Target, copper resistance protein CopZ from Azospirillaceae: MRAPYLIAVLAILAVASCKPKAEVAAIPAPHSLTDADLAHFCNMAVTEHSGPKGQVLLKGDPMPVWFASVRDTVAYTLLPEEPKDIAAIYVTAMELMSDDQHHPPAASWIDARTAFYVVGSAEQGAMGSDELFPFGSEAAARAFAAAHNGTVVRYADIPKDKVFNESDRSGAS

Starting binder, a nanobody: QVQLQESGGGLVQAGGSLRLSCAASGSSVSKYVATWYRQAPGKQREWVATMLKKGDTEYASSVEGRFTLSRDNAKNTVYLQMNSLKPEDTAVYYCNLEKGINFYWGQGTQVTVSS

This is the structural model for those sequences.
């Protein structure tokens, strides 16, 4: 009897066939960031940058795609040449960070799709460019936006010109 | 570097009052947005109140009308006056000063409201 083959076939079939709510059980947890983890777009260690960070977990890939900024995290999800089989997206909420802004605590990683974002803020990100500042609570986001002349948006409403270069024409889609 | 010391927590009966203090050193509190957060056991940290640099204040709906932020620049201290306390106000309260991506936290002060 070929148990390794049967186990592998069974695992594939279980993923393909089983649970009405399997997607909830299949949502991977955020990974801990280490000094060896490199930012996807620049290939520098993520922990060499202060400020909010991101991770994207692709279906079937045990390792996250890491980002040194939330702007780059969102850009990855929008670029047509990047993988679209995304299981989870996590960002580090500003109000859940510690004094060590290079090594975010495990509790700071929140679901990017439910977070509140401050865009258009006068505050620059760690790279000296515009940043998307994520928050776990709307009230915290609104307080930050008021202090820094920003606007609060949800994930689906993040303007593309705040993720990529600003355009003369609003690229709402 | 900015360092923060919270104080004024303790045990109080429901309906009572406490005044929390957040004393800063290393920089003036007036240069920062000041925020109080709280965290009950087993819960996520919850936003309570924010004072902008100009002194304007905003409050969570659960505390509005009961809690009041103030600032004393001469003592370099931010205060949270908590009145009409309820058992659900029981938490560790954290002071935060922020300027963009630079966030500074205190160690927290325990508030316990008995019924």

The site on CopZ combines a helix spanning Ala139 to His148, the strand residue Phe133, and loops around Gly51 and from Met94 to Gln101. The binder meets it with all three CDR loops and with framework residues, including Tyr37, Trp47 and Trp105. Numbering is sequential along each chain, with no antibody scheme.

All structures, and all gains or losses in binding, are computed rather than measured. Each design is compared with the best so far, called the working design.

## Design 1: position 58

Is glutamine in place of the binder's Glu58 bad news for predicted binding?

Result: No, predicted binding rises sharply, and this becomes the working design. Both side chains at this CDR2 position only graze the target's Ala143 and Ala146, while the binder's Leu52 loses contact with Ala146. The contacts do not explain the gain, though a neutral amide may sit more easily than a charge beside these nonpolar residues.

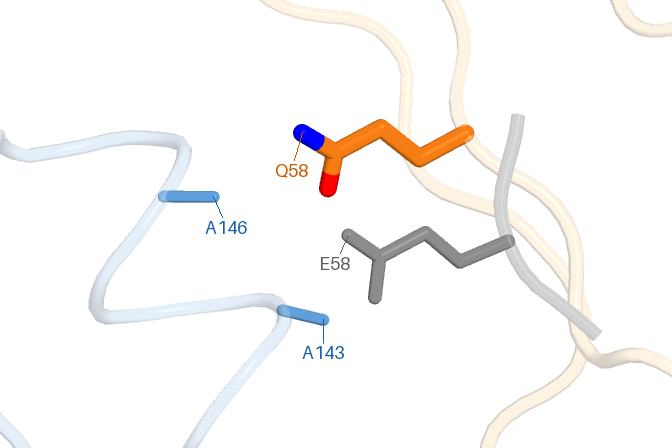
Glutamine (orange) in place of Glu58 (gray), with target residues Ala143 and Ala146 (blue). Only one of the repeated predictions is pictured each time, with dashes for its possible hydrogen bonds; the text follows the consensus of the predictions, so the two can differ.

## Design 2: positions 33 and 104

Do tryptophan in place of the binder's Val33 and serine in place of its Tyr104 hurt predicted binding?

Result: Yes, predicted binding falls steeply, and neither swap is kept. Val33 in CDR1 rests against the target's Ala147, and Tyr104 in CDR3 brushes the target's Gln101. The new design cannot be placed reliably on the target. Tryptophan may crowd the helix, but either swap could be responsible.

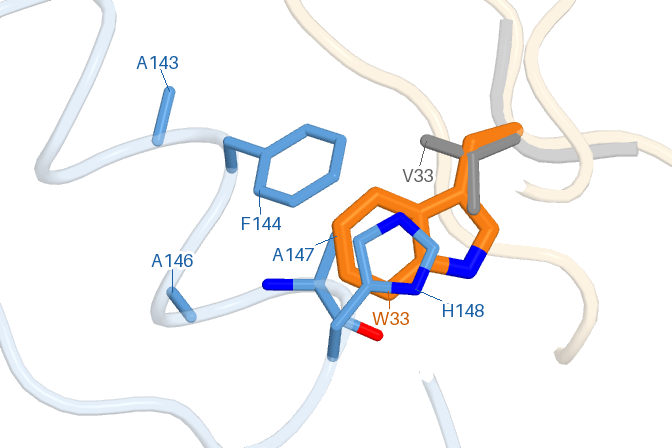
Tryptophan in place of Val33, overlaid on the earlier pose near target Ala143, Ala147 and His148.

## Design 3: position 53

Can glutamate in place of the binder's Lys53 be regarded as beneficial?

Result: No, it is predicted to be highly detrimental, so lysine stays. Neither residue holds a steady target contact from this CDR2 position, and the binder's Ile101 even gains a backbone hydrogen bond to the target's Gln101. The contacts leave the loss unexplained, although reversing the charge could bring longer-range repulsion.

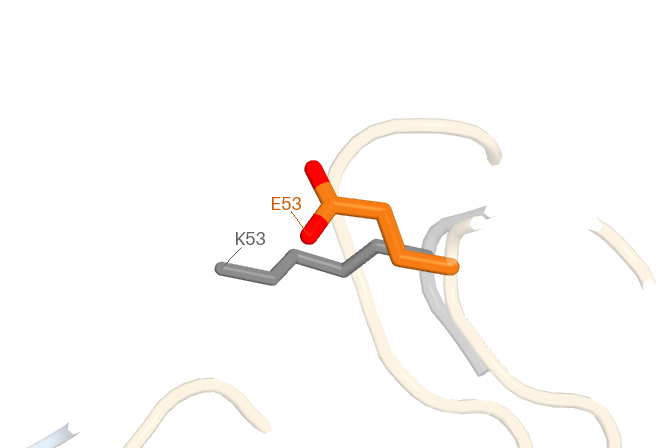
Glutamate in place of Lys53, with no target residue close enough to show.

## Design 4: position 102

Could histidine in place of the binder's Asn102 boost predicted affinity?

Result: No, predicted affinity falls greatly, and the swap is dropped. Asparagine in CDR3 lightly touches the target's Ser50 and Gln101, whereas histidine reaches only Ser50. The binder's Gly100 gains a backbone hydrogen bond to target Glu123, and its Ile101 meets target Pro52. These additions do not account for a loss, but they suggest that the loop shifts.

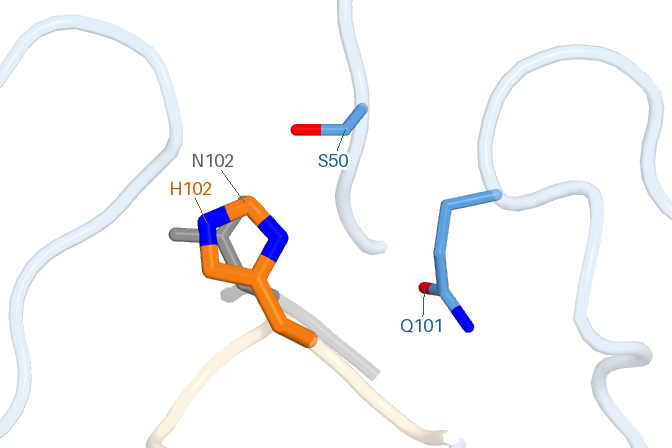
Histidine in place of Asn102, with target Ser50 and Gln101.

## Design 5: position 102

Is glutamine in place of the binder's Asn102 bad news for predicted binding?

Result: No, predicted binding improves, and glutamine joins the working design. It keeps the light touch on the target's Gln101 and gives up Ser50. No new contact explains the gain, but a longer, flexible amide may suit this polar edge better than asparagine or a histidine ring.

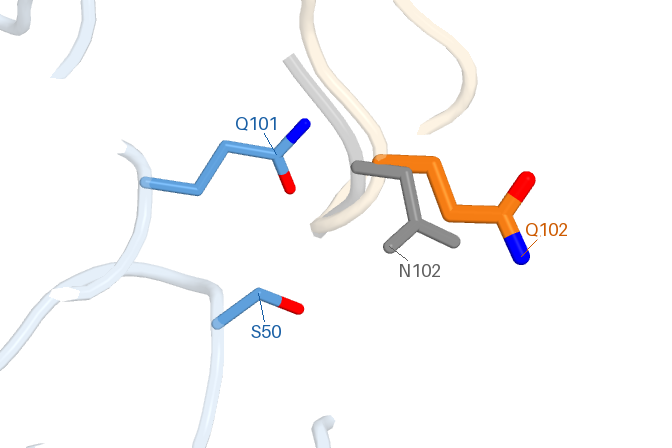
Glutamine in place of Asn102, with target Ser50 and Gln101.

## Design 6: position 50

Does arginine in place of the binder's Thr50 hurt predicted binding?

Result: Yes, it badly hurts predicted binding, so threonine remains. This small CDR2 residue just reaches the target's Ala143, and with arginine no dependable bound arrangement emerges. A long, charged side chain probably lacks room against the helix.

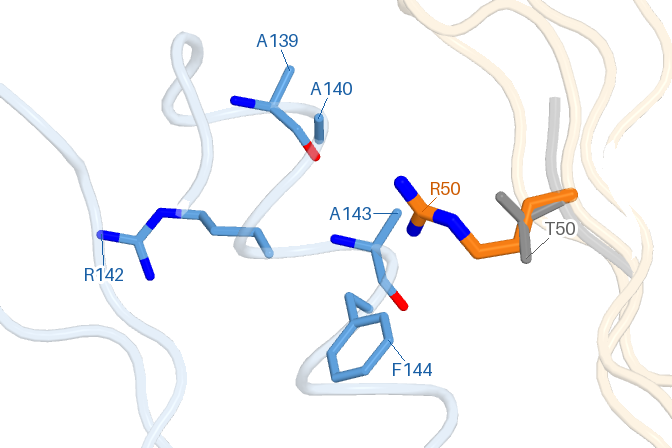
Arginine in place of Thr50, overlaid on the earlier pose near target Ala139, Arg142 and Ala143.

## Design 7: position 104

Can arginine in place of the binder's Tyr104 be regarded as beneficial?

Result: No, the predicted loss is large, and tyrosine is retained. Tyrosine skims the target's Asp99 and Gln101, while arginine skims only Asp99 and forms no salt bridge.

Elsewhere, the binder's Ile101 trades packing against target Gly51 for a backbone hydrogen bond to target Gln101, and its Phe103 moves from target Met97 to Phe144. Tyrosine may therefore help position CDR3. Also lost is a salt bridge that the working design now makes between its Lys53 and target Glu123, which hints at why glutamate fares poorly at position 53.

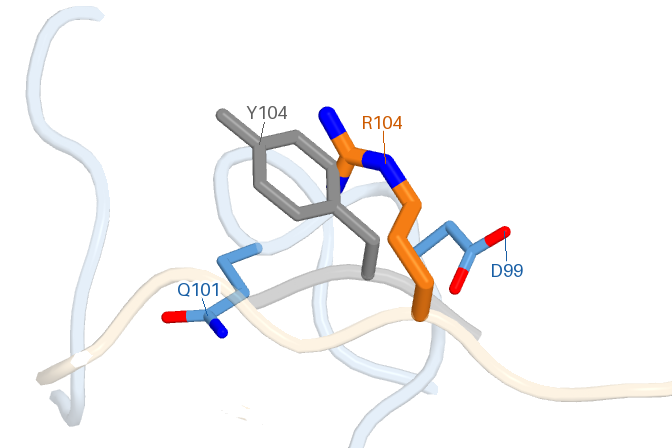
Arginine in place of Tyr104, with target Asp99 and Gln101.

## Design 8: position 101

Could proline in place of the binder's Ile101 boost predicted affinity?

Result: No, expected affinity drops sharply, and isoleucine stays. It lies against the target's Gly51, Gly125, Ala126 and Phe133, whereas the proline design finds no convincing fit. Proline has less nonpolar reach, restricts the backbone and lacks an amide hydrogen, any of which could disrupt CDR3.

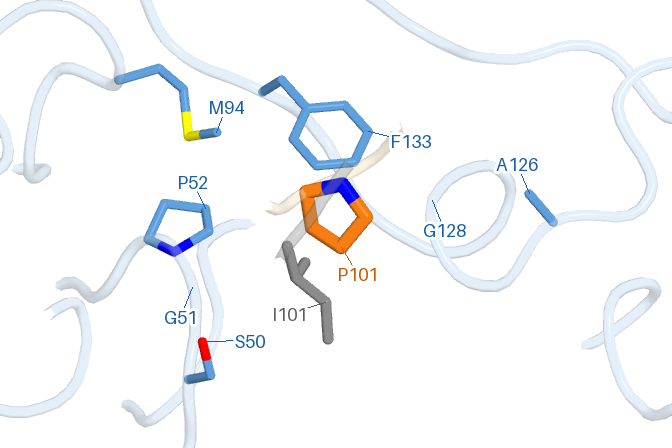
Proline in place of Ile101, with target Gly51, Ala126 and Phe133.

## Design 9: positions 52 and 100

Are glutamine in place of the binder's Leu52 and leucine in place of its Gly100 bad news for predicted binding?

Result: No, predicted binding rises, and both swaps enter the working design. Gln52 in CDR2 rests on the target's Ala147, as leucine does. In CDR3, Gly100 only skirts the target, but Leu100 presses against its Ser129, Phe133, Phe144 and His148. Filling this aromatic patch plausibly helps, though the swaps are not tested separately.

The binder's Ile101 adds packing against target Met127 and a backbone-to-backbone hydrogen bond with target Gly51. The binder's Arg45 gains a hydrogen bond to the target's Met97 backbone, while its Trp105 loses hydrogen bonds to target Met97 and Asp99.

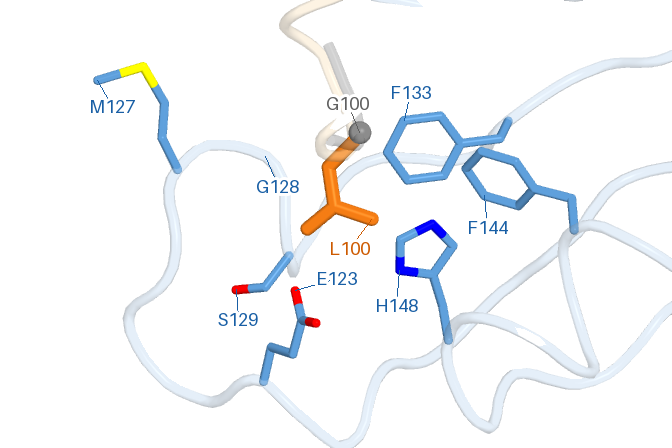
Leucine in place of Gly100, with target Ser129, Phe133, Phe144 and His148.

## Design 10: positions 33 and 104

Do phenylalanine in place of the binder's Val33 and threonine in place of its Tyr104 hurt predicted binding?

Result: Yes, predicted binding suffers heavily, and both are discarded. Valine's packing against target Ala147 and tyrosine's light touch on target Gln101 give way to an uncertain complex. As in design 2, added bulk at 33 cannot be separated from the missing ring at 104.

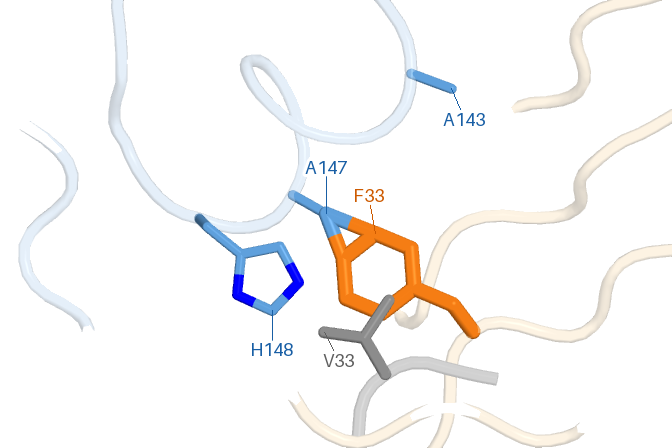
Phenylalanine in place of Val33, with target Ala143, Ala147 and His148.

## Design 11: position 100

Can alanine in place of the binder's Leu100 be regarded as beneficial?

Result: No, it is computed to be very detrimental, so leucine stays. The alanine design has no reliable placement. A methyl group probably cannot span the target's Ser129, Phe133, Phe144 and His148 as leucine does.

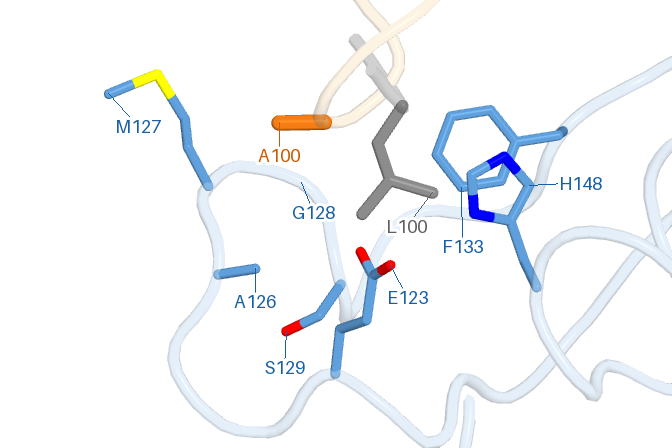
Alanine in place of Leu100, overlaid on the earlier pose near target Ser129, Phe133 and His148.

## Design 12: position 33

Could alanine in place of the binder's Val33 boost predicted affinity?

Result: No, it is expected to weaken binding greatly, and valine is kept. Valine sits against the target's Ala147, while alanine leaves the binder's placement in doubt. This swap comes alone, so position 33 itself matters, perhaps because valine fills the space beside the helix snugly.

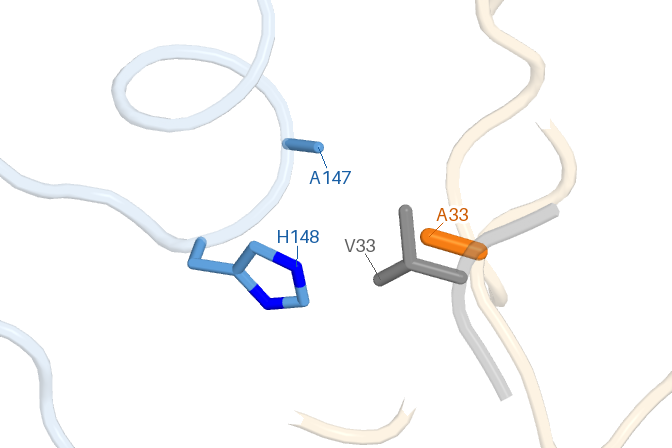
Alanine in place of Val33, with target Ala147 and His148.

## Design 13: positions 58 and 100

Are glutamate in place of the binder's Gln58 and glycine in place of its Leu100 bad news for predicted binding?

Result: Yes, predicted binding falls far, and neither reversal is adopted. Gln58 grazes the target's Arg142, Ala143, Ala146 and Ala147, whereas glutamate grazes only Ala143 and Ala146. Glycine exchanges leucine's packing for faint touches on target Met94, Phe144 and His148.

The hydrogen bonds gained in design 9 disappear, and some older contacts return. Both swaps may contribute, and the remaining Gln52 and Gln102 do not make up for them.

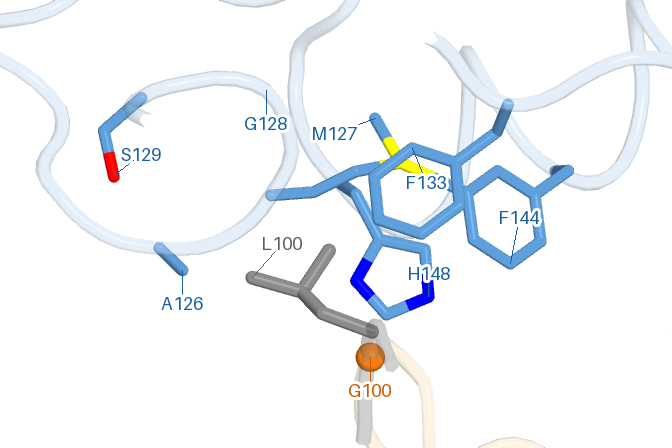
Glycine in place of Leu100, with target Ser129, Phe133, Phe144 and His148.

## Design 14: position 103

Does threonine in place of the binder's Phe103 hurt predicted binding?

Result: Yes, predicted binding is much weaker, so phenylalanine stays. Its ring in CDR3 nestles against the target's Gly51, Met94, Met97 and Gln101, while threonine yields no trustworthy complex. A small polar residue probably leaves this methionine-lined surface uncovered.

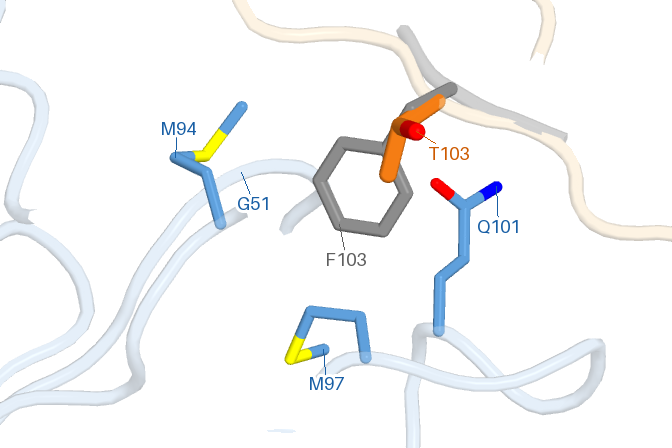
Threonine in place of Phe103, overlaid on the earlier pose near target Gly51, Met94, Met97 and Gln101.

## Design 15: position 103

Can arginine in place of the binder's Phe103 be regarded as beneficial?

Result: No, it brings a large predicted loss and is rejected. The ring's packing against target Met94 and Met97 again gives way to an uncertain fit. Arginine is long but charged, suggesting that this spot needs nonpolar surface as well as size.

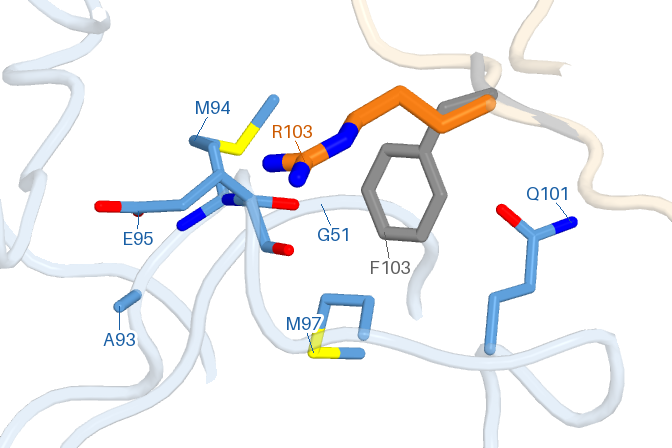
Arginine in place of Phe103, overlaid on the earlier pose near target Met94, Glu95 and Met97.

## What the predictions favor

Design 9 is the best overall, carrying Gln52, Gln58, Leu100 and Gln102. Its interface is modelled confidently, and its predicted binding far exceeds that of the start.

Final binder: QVQLQESGGGLVQAGGSLRLSCAASGSSVSKYVATWYRQAPGKQREWVATMQKKGDTQYASSVEGRFTLSRDNAKNTVYLQMNSLKPEDTAVYYCNLEKLIQFYWGQGTQVTVSS

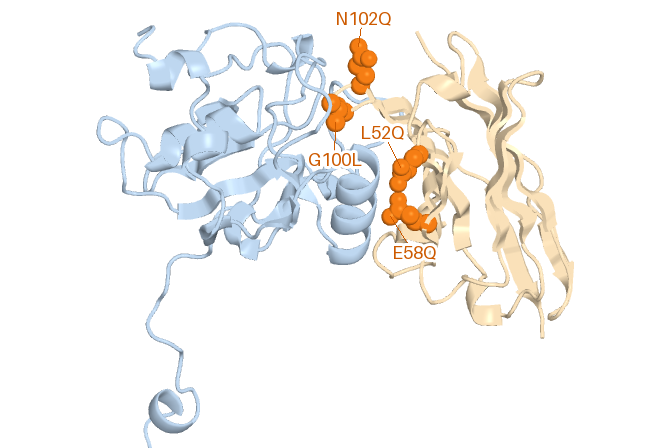
The final complex, with the target pale blue, the binder pale orange and side chains that differ from the start as orange spheres.

The predictions favor a CDR3 with substantial nonpolar side chains: leucine at 100 against the target's Phe133, Phe144 and His148, isoleucine at 101 between target Gly51 and Phe133, and phenylalanine at 103 against target Met94 and Met97. They also favor compact Val33 and Thr50 facing the target helix, Lys53 opposite target Glu123, glutamines at binder positions 58 and 102, and the binder's Tyr104. Gln52 is compatible, but its own contribution is unknown.

Other contacts are never directly tested. The binder's Glu98 hydrogen-bonds to target His148, its Trp47 lies on the helix, and its Tyr37, Arg45, Trp105 and Gln107 engage the target loop from Glu95 to Asp99.

The predictions argue against shrinking binder positions 33 or 100, and against proline at 101, histidine at 102, threonine at 103, glutamate at 53 or 58, and arginine at 50, 103 or 104. Aromatic rings at 33 are also suspect, though they are tried only alongside swaps at 104.